# Refining a nanobody against the endonuclease RelE

The starting design was a 120-residue nanobody directed at RelE, the mRNA-degrading endonuclease of a RelBE toxin-antitoxin system from Pseudonocardiaceae. All structures and binding outcomes here came from computational prediction, and none was measured experimentally.

Target sequence: MTKLNHDASPSAYGVRMSEQAEKGLKQLRPERLADTAMSFIWNDLPSDPTEYGDYGRKLHGALTGKYSAKRKKFRIVYRITSNPDMIEILEIHPR

Starting nanobody: QVQLQESGGGLVQAGGSLRLSCAASGSISRILMMGWYRQAPGKQRELVAHSFSSGSTNYADSVKGRFTISRDNAKNTVYLQMNSLKPEDTAVYYCNAPIRIRGSFSENYWGQGTQVTVSS

Residues are numbered sequentially along each chain, without an antibody numbering scheme.

The nanobody lay across two target helices and a neighboring strand. Its CDR1 residues Leu32 and Met33 rested against the target's Met38, while CDR2 reached Glu31 and Asp35. CDR3 ran alongside the target's Arg16, Met17 and Ser18 and touched Trp42. Binder Arg30 and Arg100 both formed salt bridges with target Glu22.

Each candidate was built on, and compared with, the working design: the best one so far.

## 1. Position 107

With arginine in place of Glu107 in CDR3, predicted affinity fell. The glutamate had formed a salt bridge with the target's Arg16, so the substitution probably brought positive charges together. No reliable pose emerged to confirm this, and Glu107 stayed.

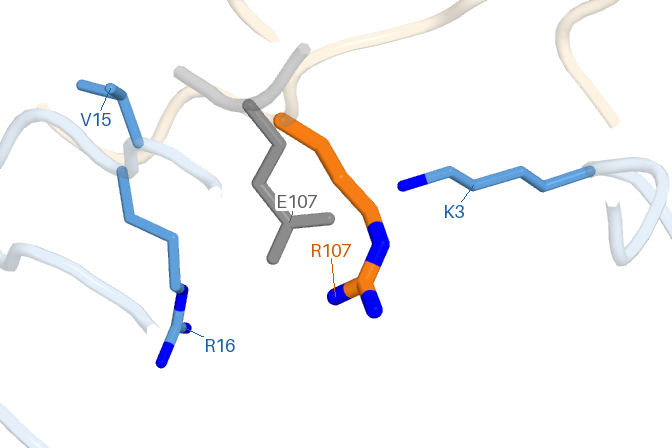
Arginine in place of Glu107, overlaid on the earlier pose near target Lys3, Val15 and Arg16, with the old side chain gray, the new one orange and target residues blue. The close-ups each come from a single predicted structure, whose polar contacts are dashed; only those that persist from model to model count as bonds in the text.

## 2. Position 105

Aspartate in place of Phe105 in CDR3 was predicted to be harmless, though no improvement. Like the ring, it lay against the target's Arg16, Met17 and Ser18, but it brought negative charge near Glu88, and binder Ser106 lost its hydrogen bond to Glu22. The contacts did not explain this tolerance. Phe105 was retained.

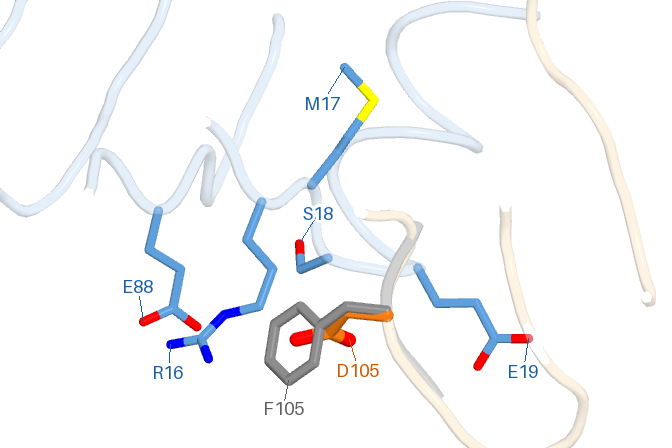
Aspartate in place of Phe105, with target Arg16, Met17, Ser18 and Glu88.

## 3. Position 105

Predicted affinity rose with tryptophan in place of Phe105. The larger ring kept the contacts with target Arg16, Met17, Ser18 and Glu88 and extended to Leu90. Covering more nonpolar surface plausibly helped, even though binder Phe52 lost contact with Met38. This candidate became the working design.

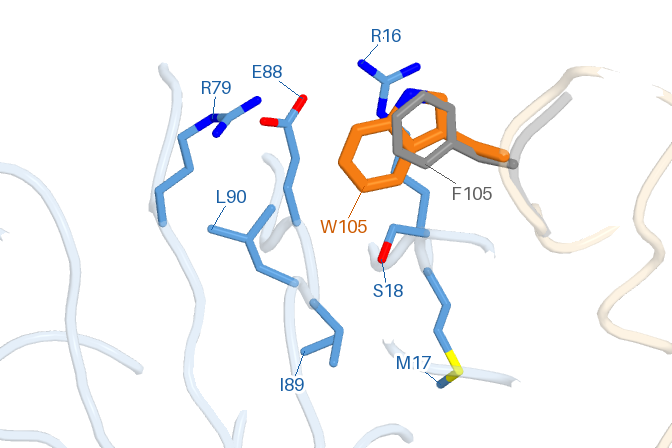
Tryptophan in place of Phe105, with target Arg16, Met17, Ser18, Glu88 and Leu90.

## 4. Positions 52, 100 and 107

This candidate combined tryptophan in place of Phe52, tyrosine in place of Arg100 and aspartate in place of Glu107. Predicted affinity fell sharply, and the set was dropped.

Phe52, in CDR2, had rested on the target's Asp35, while Arg100 and Glu107 had paired with Glu22 and Arg16, respectively. Extra bulk, a lost charge or a shortened reach could each have mattered, but no dependable pose was found and the effects could not be separated.

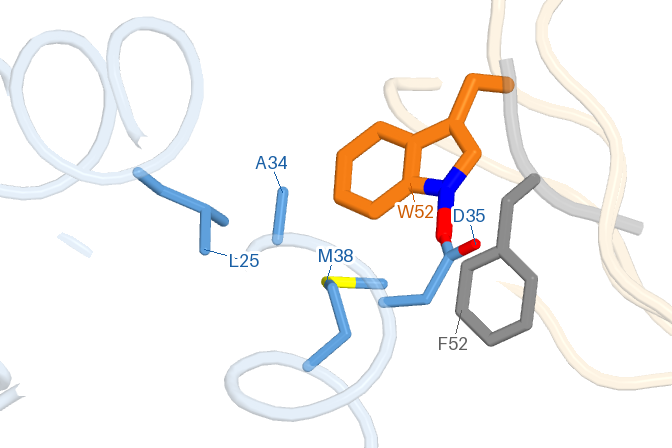
Tryptophan in place of Phe52, with target Leu25, Ala34, Asp35 and Met38.

## 5. Positions 33, 50 and 52

Isoleucine in place of Met33, glutamine in place of His50 and arginine in place of Phe52 were together predicted to be very harmful. Met33 had nestled against the target's Met38 and Trp42, His50 had grazed Asn43, and Phe52 had met Asp35. The substitutions may have spoiled the fit against this helix, but the pose was uncertain and none could be singled out. All were discarded.

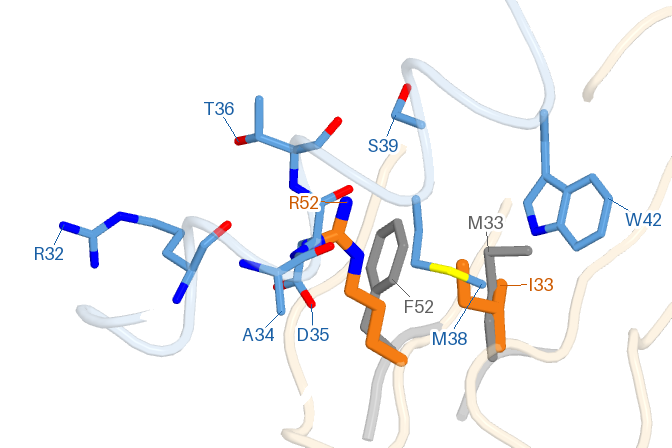
Arginine in place of Phe52 and isoleucine in place of Met33, overlaid on the earlier pose near target Asp35, Met38 and Trp42.

## 6. Position 105

Histidine in place of Trp105 lowered predicted affinity. The smaller ring still touched the target's Arg16 and Ser18 but lost Met17, Glu88 and Leu90, and the nanobody shifted. Lost packing was a likely cause, although size alone could not be the reason, since aspartate had matched phenylalanine. Trp105 remained.

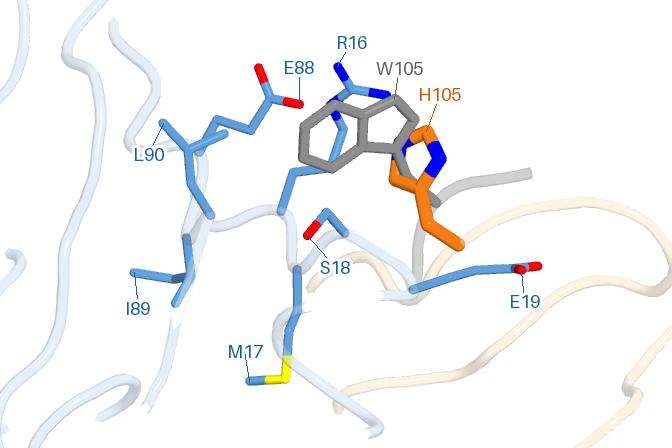
Histidine in place of Trp105, with target Arg16, Met17, Ser18, Glu88 and Leu90.

## 7. Position 106

Aspartate in place of Ser106 in CDR3 was predicted to be harmful. The backbone hydrogen bond to the target's Met17 survived, and the new side chain touched Trp42. However, where serine had hydrogen-bonded to Glu22, a negative charge now faced that glutamate, suggesting repulsion in a tight space. Binder Arg30 also lost its packing against Lys26. The substitution was not kept.

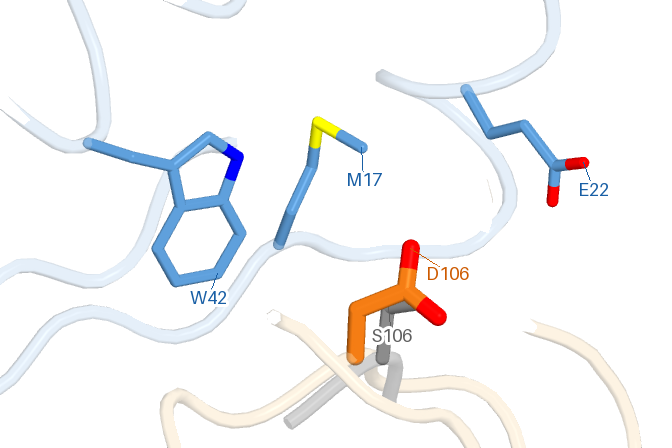
Aspartate in place of Ser106, with target Met17, Glu22 and Trp42.

## 8. Position 106

Alanine in place of Ser106 raised predicted affinity. It preserved the backbone bond to the target's Met17 while giving up the hydrogen bond to Glu22. Binder Arg100 gained hydrogen bonds to the backbone of Met17 and Ser18, and Glu107 lost its salt bridge with Arg16. The small methyl group may have let the loop settle more favorably. Ala106 entered the working design.

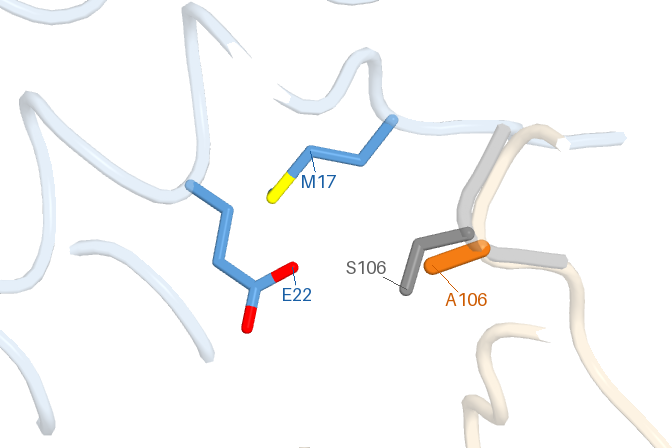
Alanine in place of Ser106, with target Met17 and Glu22.

## 9. Positions 54, 56 and 107

Threonine in place of Ser54, glycine in place of Ser56 and glutamine in place of Glu107 together increased predicted affinity, and all were carried forward.

In CDR2, Thr54 kept serine's contact with the target's Glu31 and its hydrogen bond to Asp35, and now also packed against Asp35. Gly56 gave up a hydrogen bond to that aspartate. Gln107 only brushed Val15, Arg16 and Trp42, where glutamate had leaned on Arg16. Threonine's extra methyl may have helped, but no substitution was tested alone.

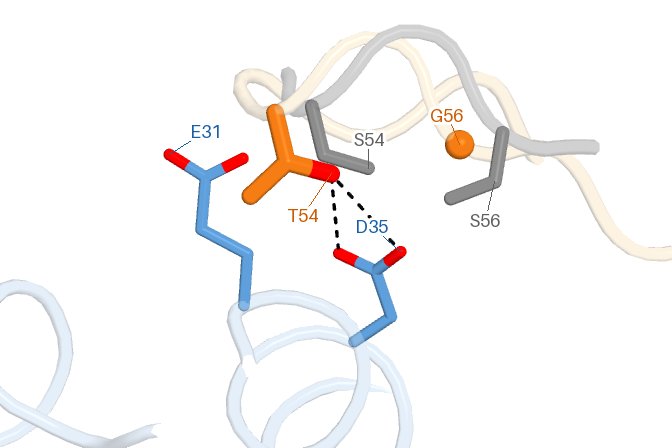
Threonine in place of Ser54 and glycine in place of Ser56, with target Glu31 and Asp35.

## 10. Positions 30, 32 and 52

With lysine in place of Arg30, valine in place of Leu32 and tyrosine in place of Phe52, predicted affinity dropped steeply. Arg30 had paired with the target's Glu22, Leu32 had touched Glu22 and Met38, and Phe52 had covered Asp35 and Met38. These conservative substitutions may have disturbed a close fit around Met38, but without a trustworthy pose the cause stayed open. None was adopted.

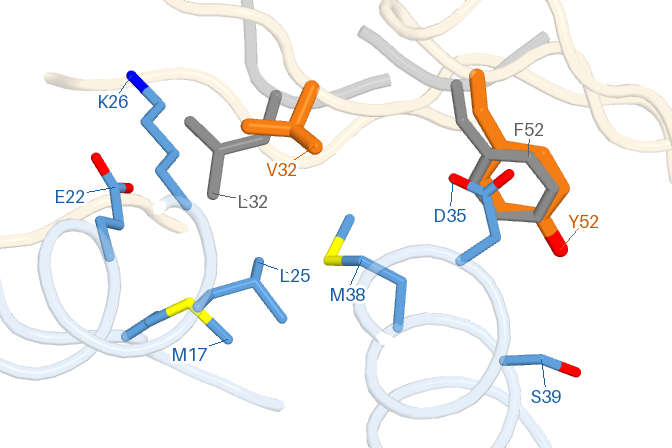
Tyrosine in place of Phe52 and valine in place of Leu32, with target Glu22, Asp35 and Met38.

## 11. Position 29

Glutamate in place of Ser29 in CDR1 was predicted to be helpful. Serine had made no consistent contact with the target, and glutamate only brought its charge near the like-charged Glu19. The contacts therefore did not account for the gain. Glu29 joined the working design.

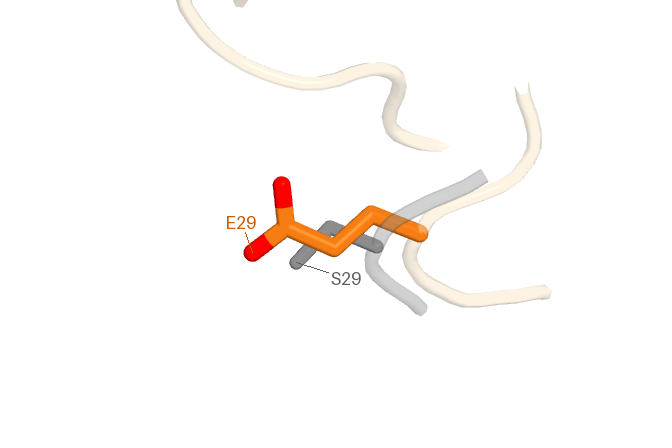
Glutamate in place of Ser29, with no target residue close enough to be drawn.

## 12. Position 106

Predicted affinity fell a long way with asparagine in place of Ala106. Alanine's backbone had bonded to the target's Met17, whereas this candidate had no convincing pose. Asparagine is uncharged, so crowding seemed a likelier explanation than repulsion. Ala106 stayed.

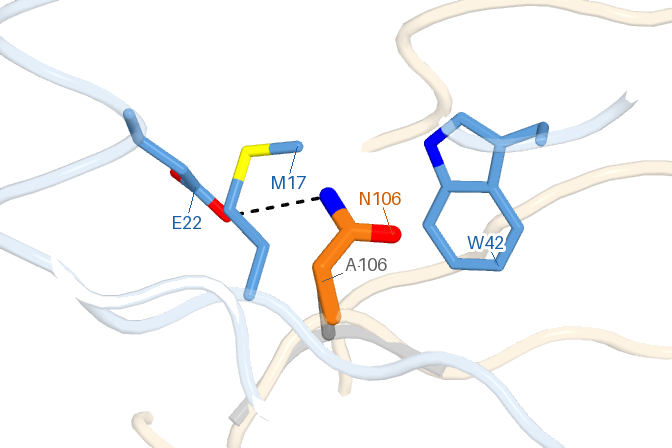
Asparagine in place of Ala106, with target Met17, Glu22 and Trp42.

## 13. Position 109

Alanine in place of Tyr109 in CDR3 was predicted to be strongly harmful. Tyrosine had touched the target's Lys3 at the start but had no steady target contact by now, and neither did alanine. Elsewhere, binder Gln107 settled against Arg16 and Arg100 lost a salt bridge with Glu19. The ring may have supported the loop's shape, and it was retained.

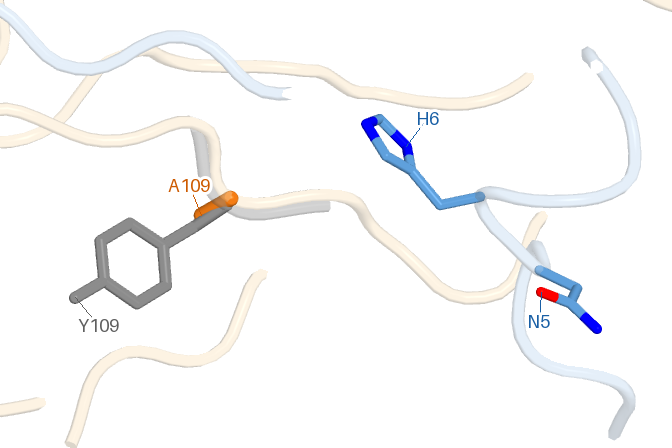
Alanine in place of Tyr109, with target Asn5 and His6.

## 14. Position 109

Leucine in place of Tyr109 brought a large fall in predicted affinity. It too made no lasting target contact, yet the nanobody moved and its Thr54 lost contact with the target's Glu31. Nonpolar bulk apparently could not substitute for tyrosine, again suggesting an indirect structural role. The working design was unchanged.

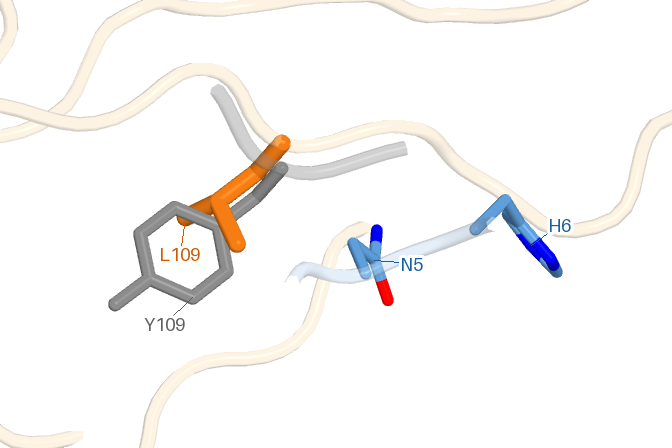
Leucine in place of Tyr109, with target Asn5 and His6.

## 15. Position 106

Tyrosine in place of Ala106 greatly reduced predicted affinity. It kept the backbone bond to the target's Met17, packed against Met17, Glu22 and Trp42, and hydrogen-bonded to Glu22. But the pose changed, and binder Leu32 left Glu22 for Met17 and Trp42. The ring probably made room for itself at the expense of the wider fit, so the added contacts were no gain. Alanine was kept.

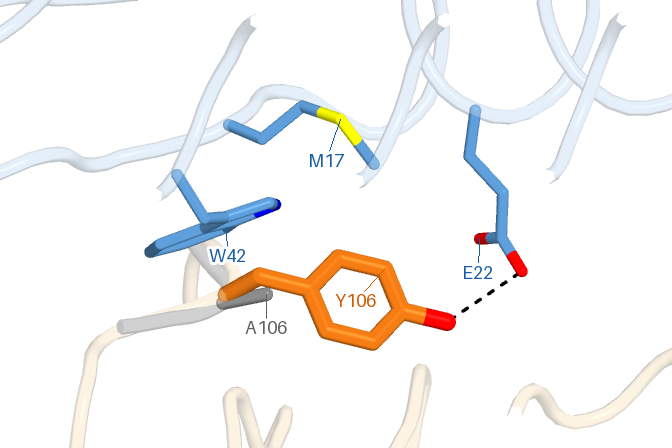
Tyrosine in place of Ala106, with target Met17, Glu22 and Trp42.

## 16. Position 30

Glutamine in place of Arg30 left predicted affinity about level. Arginine had formed a salt bridge with the target's Glu22 while sitting near the positive Lys26; glutamine merely grazed Glu22. Lost attraction and relieved repulsion may have canceled out. Binder framework residue Gln44 also gained contact with target Pro10. Arg30 remained.

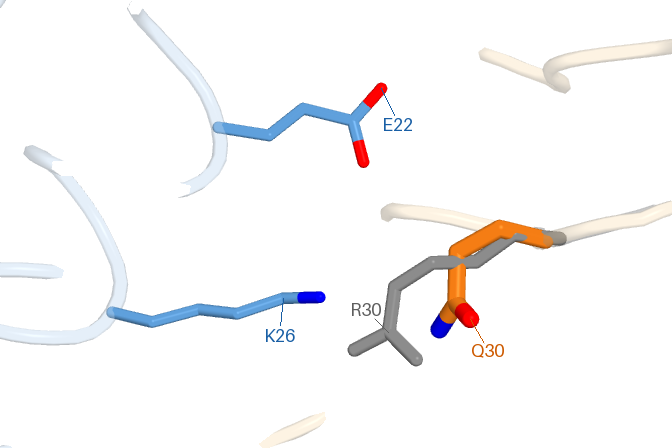
Glutamine in place of Arg30, with target Glu22 and Lys26.

## The final design

Candidate 11 was the best overall, with a confidently modelled interface and far higher predicted affinity than the start. It carried Glu29, Thr54, Gly56, Trp105, Ala106 and Gln107.

Final nanobody: QVQLQESGGGLVQAGGSLRLSCAASGSIERILMMGWYRQAPGKQRELVAHSFSTGGTNYADSVKGRFTISRDNAKNTVYLQMNSLKPEDTAVYYCNAPIRIRGSWAQNYWGQGTQVTVSS

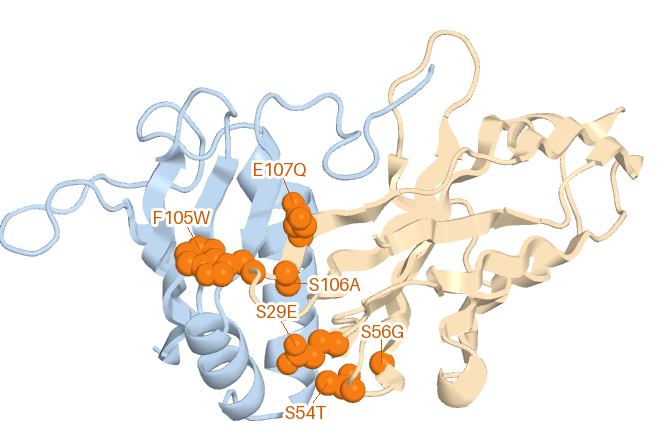
The final complex, with the target pale blue, the binder pale orange and side chains that differ from the start as orange spheres.

## What this target wants from a binder

The predictions favored a CDR3 lying close to the target's Met17. Tryptophan did best at binder position 105, spanning Arg16 to Ser18 and reaching Glu88 and Leu90. Position 106 called for a small side chain, preferably alanine, over its backbone bond to Met17; aspartate, asparagine and tyrosine were all disfavored.

Against the helices, the favored design placed nonpolar Leu32, Met33 and Phe52 on the target's Met38, with Met33, Pro98 and Asn108 on Trp42. Thr54 hydrogen-bonded to Asp35, and Arg100 paired with Glu19 and Glu22. Positions 32, 33, 52, 54 and 100 were changed only in groups, so their individual requirements remained uncertain, though every group that replaced Phe52 fared much worse.

The salt bridges from positions 30 and 107 appeared dispensable, but the predictions argued against arginine at 107, beside the target's Arg16. They also favored keeping Tyr109 and placing glutamate at 29, preferences that direct contacts did not explain.